User: The target is a carrier domain-containing protein from Yersiniaceae.

Target sequence: MALLSLDALTEIIRHYFISSDKSLPEAFNVDTDLFSSGLLDSLNTVEFVIYLEETLNKEIHIGDFSISAIKNINSVYDSYILEQAEG

Starting antibody Fv, numbered sequentially along each chain: VH: QVQLVQSGAEVKKPGSSVKVSCKASGYTFTVQITHWVRQAPGQGLEWIGYIITYPGFTEYNQNFKDKATITADESTNTAYMELSSLRSEDTAFYFCARVNATSEYWGQGTTVTVSS VL: DIQLTQSPSSLSASVGDRVTMSCKSSQSVSNSGRWLRLLAWYQQKPGKAPKLLIYWGSRLMSGVPSRFSGSGSGTDFTLTISSLQPEDIATYYCHQNYTGSTFGGGTKLEIK

In silico complex, binder last:
Amino acid sequence: MALLSLDALTEIIRHYFISSDKSLPEAFNVDTDLFSSGLLDSLNTVEFVIYLEETLNKEIHIGDFSISAIKNINSVYDSYILEQAEG
Amino acid sequence: QVQLVQSGAEVKKPGSSVKVSCKASGYTFTVQITHWVRQAPGQGLEWIGYIITYPGFTEYNQNFKDKATITADESTNTAYMELSSLRSEDTAFYFCARVNATSEYWGQGTTVTVSS
Amino acid sequence: DIQLTQSPSSLSASVGDRVTMSCKSSQSVSNSGRWLRLLAWYQQKPGKAPKLLIYWGSRLMSGVPSRFSGSGSGTDFTLTISSLQPEDIATYYCHQNYTGSTFGGGTKLEIK
């Protein structure tokens, strides 16, 4: 409700990595670092960003995104779902 | 434009079950998320739960875990909610809603009446 | 579980009036220790499905008139209609999706 929730986004991203034959860490959650956990690397990051654009129905410019914006699921949610969060 | 059409009104006896459908038309999203919400007569909105159609992940309001079962059929673009062991307090208007990051679409609602 | 308490339960006002209604959460609505407003407002007209008006505390959905605004933070949130119109007759629900999903009890708005 109220568009896409953080819980729903978490399950969507979990499924993405499982479908990509990745092994999830045992305590996979919204704070799991997607790079240090081995889920993302320099080779597959562009594919992940494209998946997010399709899933979120939002344009994400690859040249403009920050690694910190996709560091973990919280960062994805804050950067691309909440977009207008108060600073 | 996505449109959600729910199945028709149901009149049921206590102890029976009912299955309400919610079919989306127009556009198929890569990821499909369907919520169910009920509203008893003269009352407010209650969230029941949701399904992510593929791979079928569900989450429920704790009050509905033993009452509702949410399923989906990706091939027909239809979500379902089954209510079991119906009681008079399950008499309500039942809505489905489909959400993504930018949009929220609602079905027209389905009346379920439980009476002896 | 997060409970949302709306007040007043019903409200009557004249066309052109400024209308405010309140939603209080039983705990702060944020994720991962950061202040993120995950509160929304829904409008439900008689015999219709609910309609999302405001999400993320204050952002208007496309097509929602600018007379509607949302404000607040933490546990206290307000929906404001700056100049009430006849078509605004409805019940208004606040909603949170920080943990699970919860609706407030509603504020029924009538026009004198």
């Amino acid at each position: 409700m109220a568009l896409l929730s953080l819980d729903a986004l978490t399950e969507i991203i979990r499924h993405y990595f499982i479908s990509s034959d990745k092994s999830l860490p045992e305590a996979f959650n919204v704070d799991t670092d997607l790079f240090s956990s081995g889920l993302l690397d320099s080779l597959n990051t562009v594919e992940f960003v494209i998946y997010l654009e399709e899933t979120l129905n939002k344009e994400i410019h690859i040249g403009d995104f920050s690694i910190s914006a996709i560091k973990n699921i919280n960062s994805v949610y804050d950067s691309y779902i909440l977009e207008q969060a108060e600073g | 434009q996505v449109q959600l059409v729910q199945s028709g009104a149901e009149v049921k006896k206590p102890g029976s079950s009912v299955k309400v459908s919610c079919k989306a038309s127009g556009y198929t999203f890569t990821v499909q998320i369907t919520h169910w919400v009920r509203q008893a007569p003269g009352q407010g909105l209650e969230w029941i739960g949701y399904i992510i159609t593929y791979p079928g992940f569900t989450e429920y309001n704790q009050n509905f875990k033993d009452k509702a079962t949410i399923t989906a059929d990706e091939s027909t673009n239809t979500a379902y909610m089954e209510l079991s062991s119906l009681r008079s307090e399950d008499t309500a208007f039942y809505f489905c809603a489909r959400v993504n990051a930018t949009s929220e679409y609602w079905g027209q609602g389905t009346t379920v009446t439980v009476s002896s | 579980d997060i409970q949302l308490t709306q007040s007043p339960s019903s409200l009557s006002a004249s066309v052109g009036d400024r209308v405010t209604m309140s939603c209080k959460s039983s705990q702060s609505v944020s994720n991962s220790g950061r202040w993120l407003r995950l509160l929304a407002w829904y409008q439900q007209k008689p015999g219709k499905a609910p309609k999302l008006l405001i999400y993320w505390g204050s952002r208007l959905m496309s097509g929602v008139p600018s007379r509607f605004s949302g404000s607040g933070s933490g546990t206290d949130f307000t929906l404001t209609i700056s100049s009430l119109q006849p078509e605004d007759i409805a019940t208004y629900y606040c909603h949170q999706n920080y943990t699970g999903s919860t609706f407030g009890g509603g504020t029924k708005l009538e026009i004198k």

Reply: All structures and changes in binding described here are computed predictions, not measurements.

User: What does light-chain S32Y do?

Reply: This CDR-L1 serine only grazes target D31 and N74. Predicted binding is essentially unchanged, and the baseline stays. The tyrosine finds no lasting partner, so its extra bulk probably goes unused.

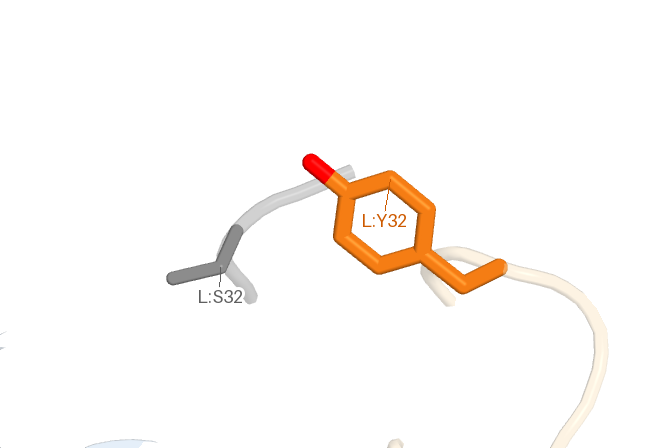
Light-chain S32Y, with no target residue near enough to draw; in close-ups, old side chains are gray, new ones orange and target residues blue. Each close-up shows one of several predicted models, with close polar atoms joined by dashes; the description keeps to bonds found in a majority of the models.

User: And heavy-chain T30P?

Reply: T30, in CDR-H1, brushes target E54. The variant is superior by the score and becomes the baseline. Proline rests more fully against E54, although heavy-chain A101 loses contact with target L56. A closer fit or a stiffer loop may explain the gain.

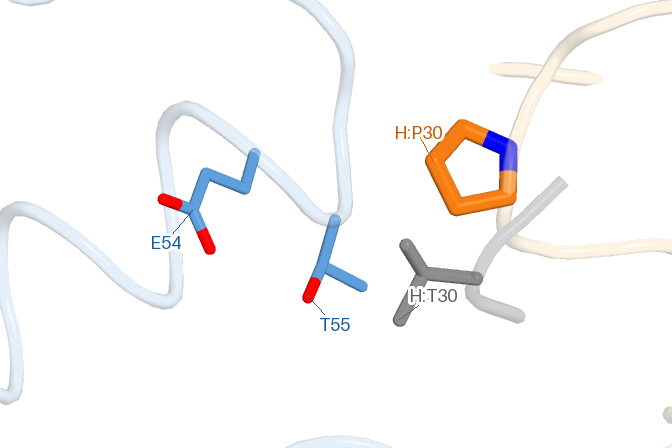
Heavy-chain T30P beside target E54 and T55.

User: How does heavy-chain A101V fare?

Reply: The CDR-H3 alanine lies against target I81. The replacement is predicted to be harmless but brings no gain, so it is not kept. Valine reaches target L4, L56 and I81, a hydrophobic patch that suits it chemically, yet the wider contact is not enough here.

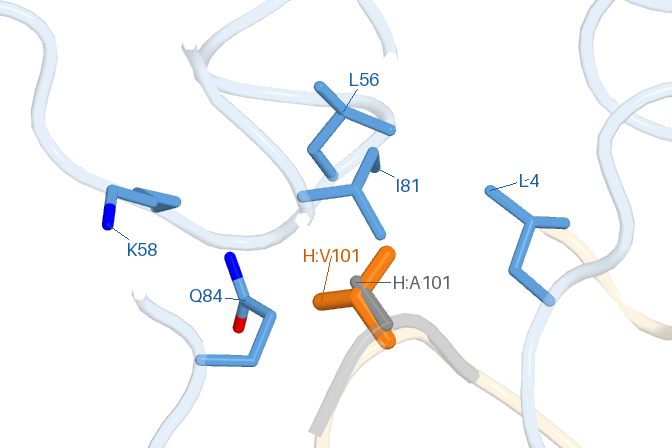
Heavy-chain A101V among target L4, L56, K58, I81 and Q84.

User: What about heavy-chain P55L?

Reply: P55, in CDR-H2, sits against target H15. The variant scores level with the baseline and is set aside. Leucine touches both E11 and H15, and heavy-chain Y54 gains a hydrogen bond to target Y51. Heavy-chain V31 loses target I12, however, so the changes may cancel.

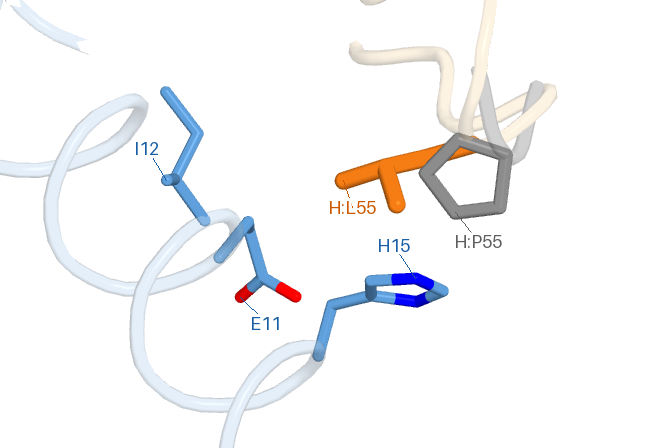
Heavy-chain P55L with target E11, I12 and H15.

User: What happens with light-chain W56I + N97V?

Reply: W56, in CDR-L2, contacts target L82. N97, in CDR-L3, hydrogen-bonds to the backbone of target M1 and A2 and touches S5. Predicted binding is much weaker, and the pair is dropped. The complex cannot be modelled reliably, so the new contacts are unknown. Valine's side chain cannot make those hydrogen bonds and isoleucine offers less surface than tryptophan; either loss could be responsible.

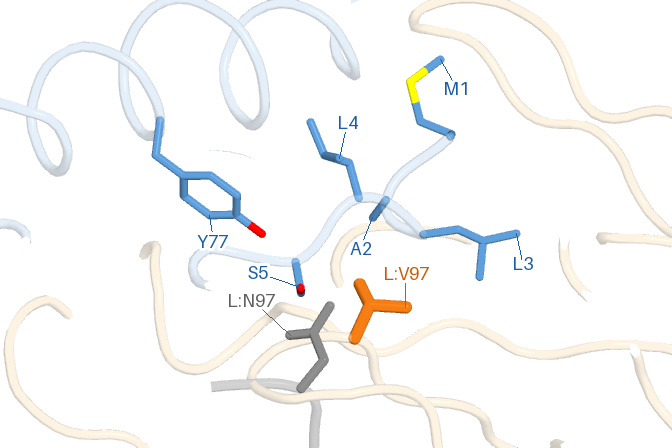
Light-chain N97V near target M1 through S5 and Y77.

User: And heavy-chain A97Y + E104Q?

Reply: Both are in CDR-H3, where A97 touches target M1 and E104 hydrogen-bonds to the backbone of A2 and L3. The pair is predicted to be very harmful, so the baseline stands. No dependable binding arrangement emerges. Tyrosine may crowd the pocket for M1, and neutral glutamine may hold backbone NH groups less well than glutamate, but the effects cannot be separated.

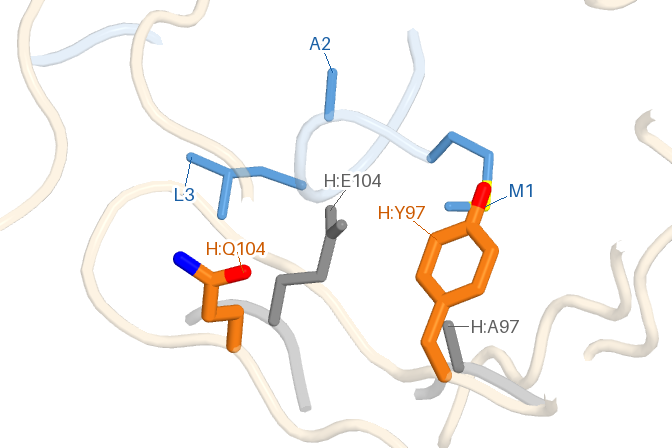
Heavy-chain A97Y + E104Q with target M1, A2 and L3.

User: What comes of heavy-chain Y54R?

Reply: This CDR-H2 tyrosine leans on target H15. Predicted binding hardly moves, and tyrosine stays. Arginine only skims H15, while light-chain W56 gains a hydrogen bond to target Y77. The aromatic contact with H15 seems dispensable in this baseline.

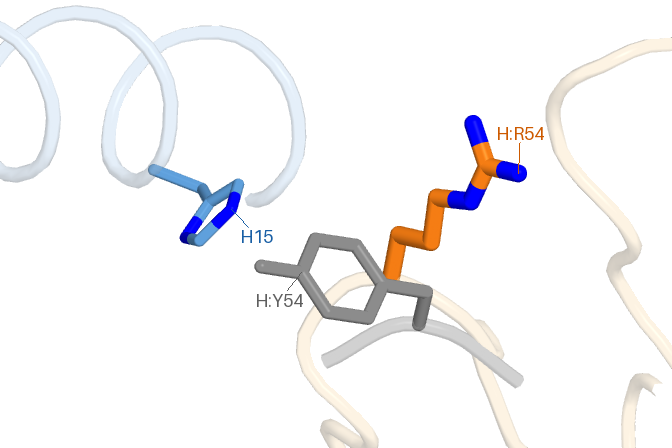
Heavy-chain Y54R next to target H15.

User: How about light-chain R34L + Y55K?

Reply: R34, in CDR-L1, touches target N74 and forms a salt bridge with D78. Y55, in CDR-L2, lies against target L3. Predicted binding is stronger, and both replacements enter the baseline.

Leucine touches D78 without a salt bridge, and lysine makes only glancing contact with L3 and E86. Heavy-chain A101 regains target L56, while light-chain M61 loses L3. Lysine might suit the target's acidic tail, but the contacts do not clearly explain the gain or assign it to either replacement.

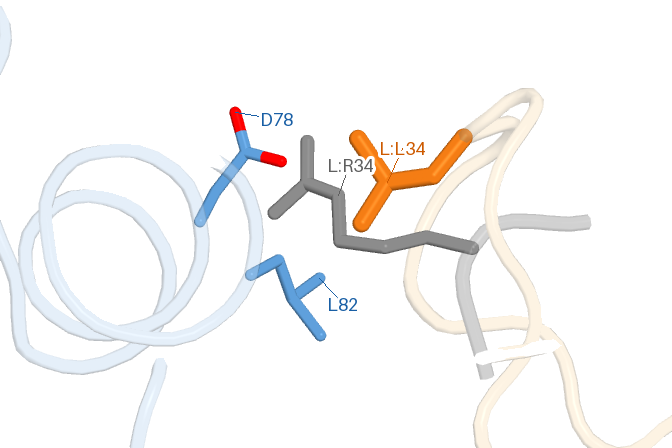
Light-chain R34L with target D78 and L82.

User: What does heavy-chain E59Q + E104Y do?

Reply: E59, in CDR-H2, sits near the like-charged target D7, and E104 bonds to the target backbone at A2 and L3. The variant is far inferior by the score and is discarded. Its position on the target is too uncertain to read contacts from. Removing a repulsion should help in principle, so suspicion falls on E104, now replaced in two sharply unfavorable variants, though never alone.

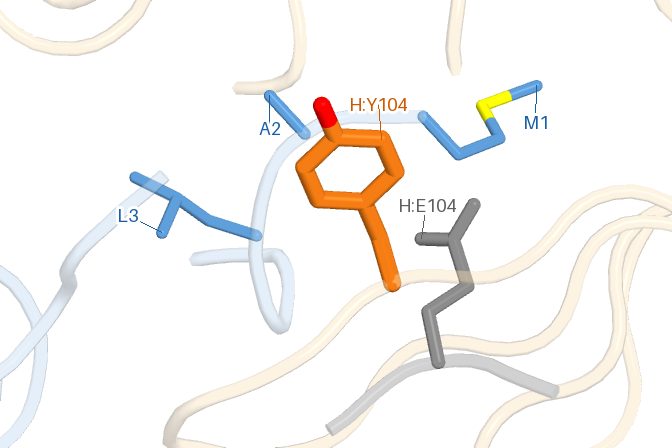
Heavy-chain E104Y by target M1, A2 and L3.

User: What if light-chain L34R restores the arginine?

Reply: L34 currently rests against target D78. The reversal is predicted to be neutral, and leucine remains. Arginine recovers the D78 salt bridge and hydrogen-bonds to N74, perhaps gaining little because exposed polar groups already interact well with water. Since this variant retains light-chain K55, Y55K is the likelier source of the earlier gain.

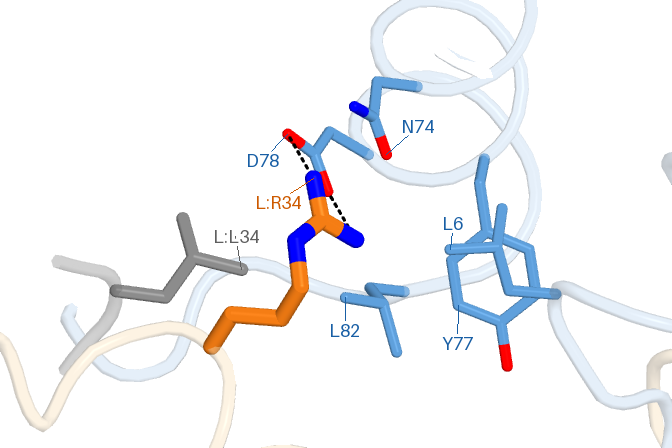
Light-chain L34R with target L6, N74, Y77, D78 and L82.

User: And heavy-chain T102P + light-chain S62E?

Reply: T102, in CDR-H3, lightly touches target L3 and K58, while framework S62 has no regular target partner. Together the replacements are predicted to be severely harmful, and neither is kept. There is no trustworthy model of this complex. Proline could distort the loop carrying heavy-chain N100 and E104, which both bond to the target backbone, but added negative charge near an acidic target could also contribute.

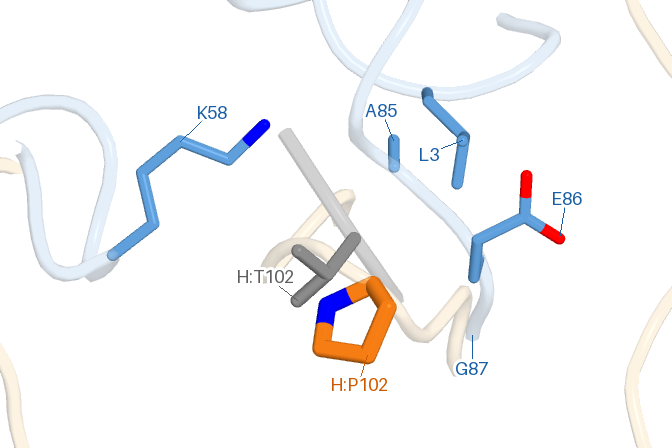
Heavy-chain T102P near target L3, K58, A85, E86 and G87.

User: How does heavy-chain P30H + light-chain L34D compare?

Reply: P30 contacts target E54, and L34 contacts target D78. By the score, the variant is about equal to the baseline, which is retained. Histidine just grazes E54, and aspartate has no persistent contact. Both sites appear tolerant, so proline's earlier advantage over threonine may not depend on anything unique to its ring.

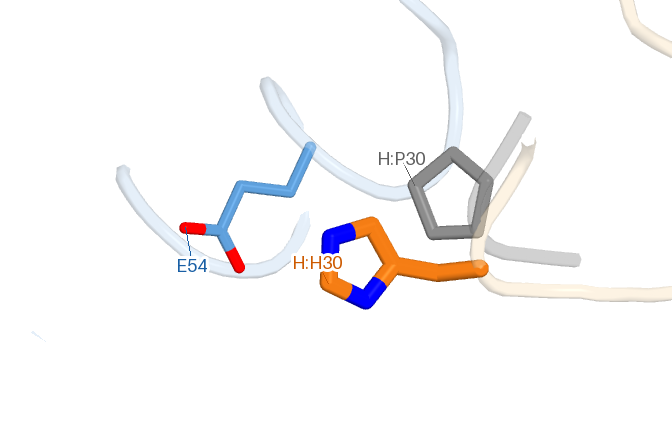
Heavy-chain P30H beside target E54.

User: What about heavy-chain P55L + A101V together?

Reply: In this baseline, P55 touches target H15 and A101 touches target L56. The combination is predicted to be helpful and is carried forward.

Leucine spans E11, I12 and H15 on one target helix, while valine bridges L56 and I81. Heavy-chain P30 gains target N57, heavy-chain I33 gains L4, and heavy-chain Y54 hydrogen-bonds to Y51, although heavy-chain V31 loses I12. Fuller nonpolar packing is a plausible reason. Each replacement was neutral alone on an earlier baseline, so small benefits may add up, or they may depend on the light-chain changes made since.

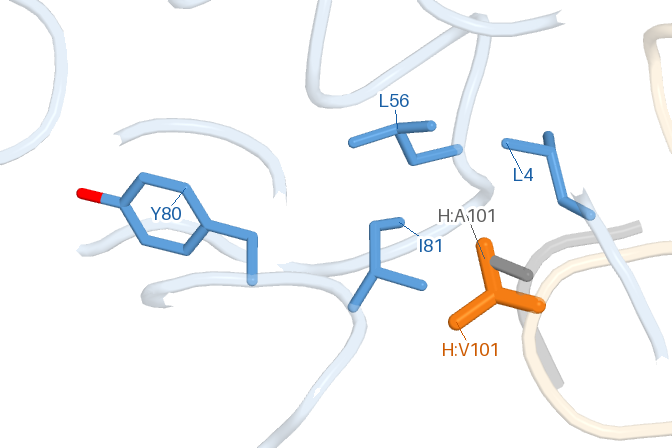
Heavy-chain A101V among target L4, L56, Y80 and I81.

User: What happens with heavy-chain T102Y + light-chain L34R?

Reply: T102 is in marginal contact with target L3, and L34 now lies against target N74. Predicted binding stays about the same, as does the baseline. Tyrosine hydrogen-bonds to the backbone of target N57, arginine has no settled partner, and light-chain R59 picks up target E83. There seems to be room for a large side chain at heavy-chain 102, without clear benefit.

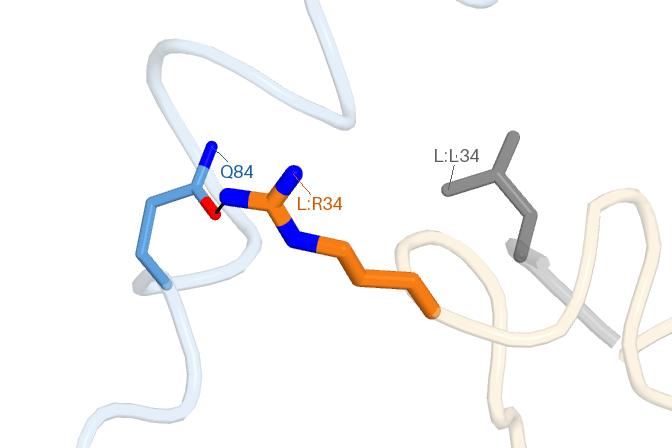
Light-chain L34R with target Q84.

User: And light-chain L39I?

Reply: This framework leucine makes no consistent contact with the target. The replacement is predicted to be harmless, with no gain, and is not adopted. Isoleucine also stays clear of the target, so a conservative swap here probably has little to act on.

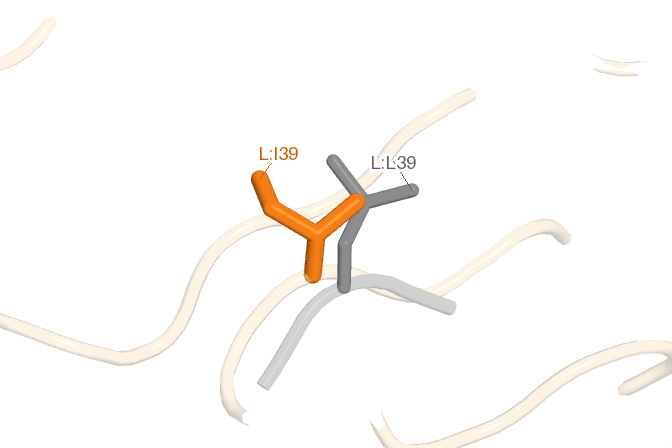
Light-chain L39I, with no target residue close enough to show.

User: What does heavy-chain F57W + T102S do?

Reply: F57, in CDR-H2, rests on target E11, and T102 brushes target L3. The variant is markedly inferior by the score and is rejected. Both new residues keep the same partners. Elsewhere, heavy-chain V99 and E104 lose target M1, light-chain Y42 gains it, and heavy-chain E59 sits near target E11 instead of D7. A slight repositioning of the target may be involved, but these shifts do not account for so large a drop or single out either replacement.

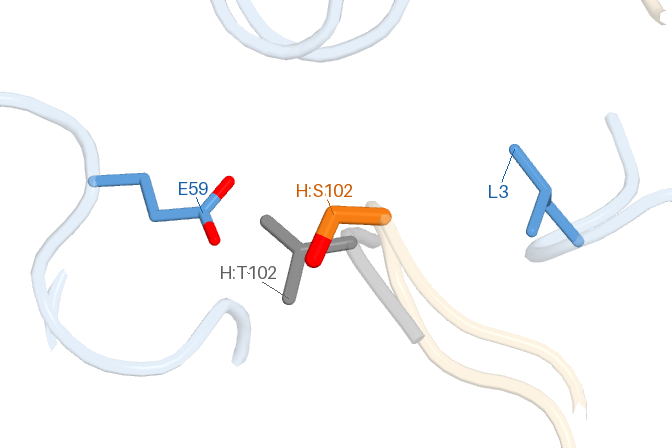
Heavy-chain T102S with the target's L3 and E59.

User: How does light-chain L34R fare alone on this baseline?

Reply: L34 touches target N74. Predicted binding is effectively the same, so leucine stays. Arginine forms the salt bridge with target D78, again without benefit, suggesting that this position matters little. Heavy-chain V99 and E104 lose target M1 here too, so those losses alone are unlikely to explain the preceding drop.

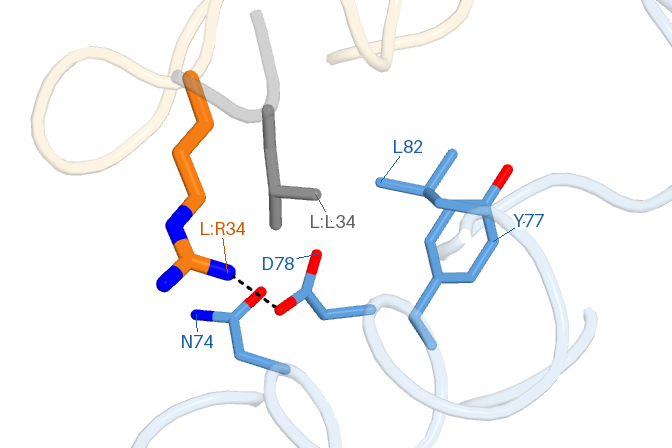
Light-chain L34R with target N74, Y77, D78 and L82.

User: Which design is best overall, and what does this target want from a binder?

Reply: The best carries heavy-chain T30P + P55L + A101V and light-chain R34L + Y55K. Its predicted binding is much stronger than that of the starting design, and its interface is modelled with confidence.

Final sequence: VH: QVQLVQSGAEVKKPGSSVKVSCKASGYTFPVQITHWVRQAPGQGLEWIGYIITYLGFTEYNQNFKDKATITADESTNTAYMELSSLRSEDTAFYFCARVNVTSEYWGQGTTVTVSS VL: DIQLTQSPSSLSASVGDRVTMSCKSSQSVSNSGLWLRLLAWYQQKPGKAPKLLIKWGSRLMSGVPSRFSGSGSGTDFTLTISSLQPEDIATYYCHQNYTGSTFGGGTKLEIK

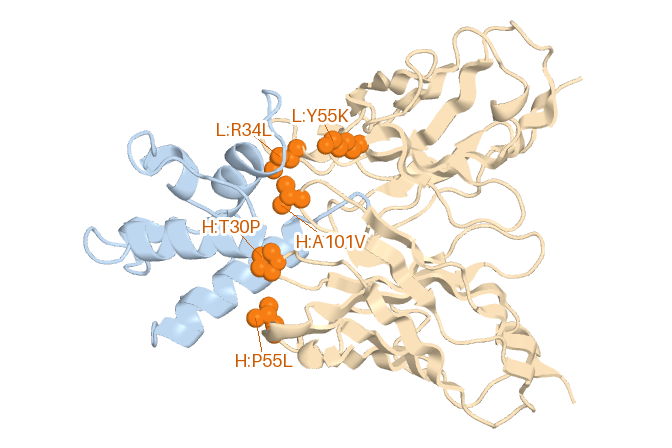
The whole final complex, with the target pale blue, the binder pale orange and side chains that differ from the start as orange spheres.

The predictions favor holding the target's N-terminus between the two antibody chains. Target M1 sits in a largely hydrophobic and aromatic pocket of heavy-chain H35, V37, V99 and W106 and light-chain H95 and F103. The target backbone from M1 to L4 is held by hydrogen bonds from heavy-chain N100 and E104 and light-chain Y42 and N97, which argues for keeping glutamate at heavy-chain 104 and a small polar group at light-chain 97.

Around that anchor, they favor moderately sized nonpolar side chains: heavy-chain L55 along target E11, I12 and H15, together with heavy-chain V101 against L56 and I81. Light-chain W56 supplies a broad aromatic surface for target L3, I81 and L82. Proline is preferred to threonine at heavy-chain 30, and lysine probably to tyrosine at light-chain 55.

Extra polar contacts at the rim, such as the salt bridge from light-chain 34 to target D78, bring no predicted gain. The changes to avoid are those that crowd the M1 pocket or remove its neighboring backbone hydrogen bonds, along with heavy-chain T102P + light-chain S62E and heavy-chain F57W + T102S. Every large predicted loss comes from a pair of replacements, so the blame on any single residue remains an inference.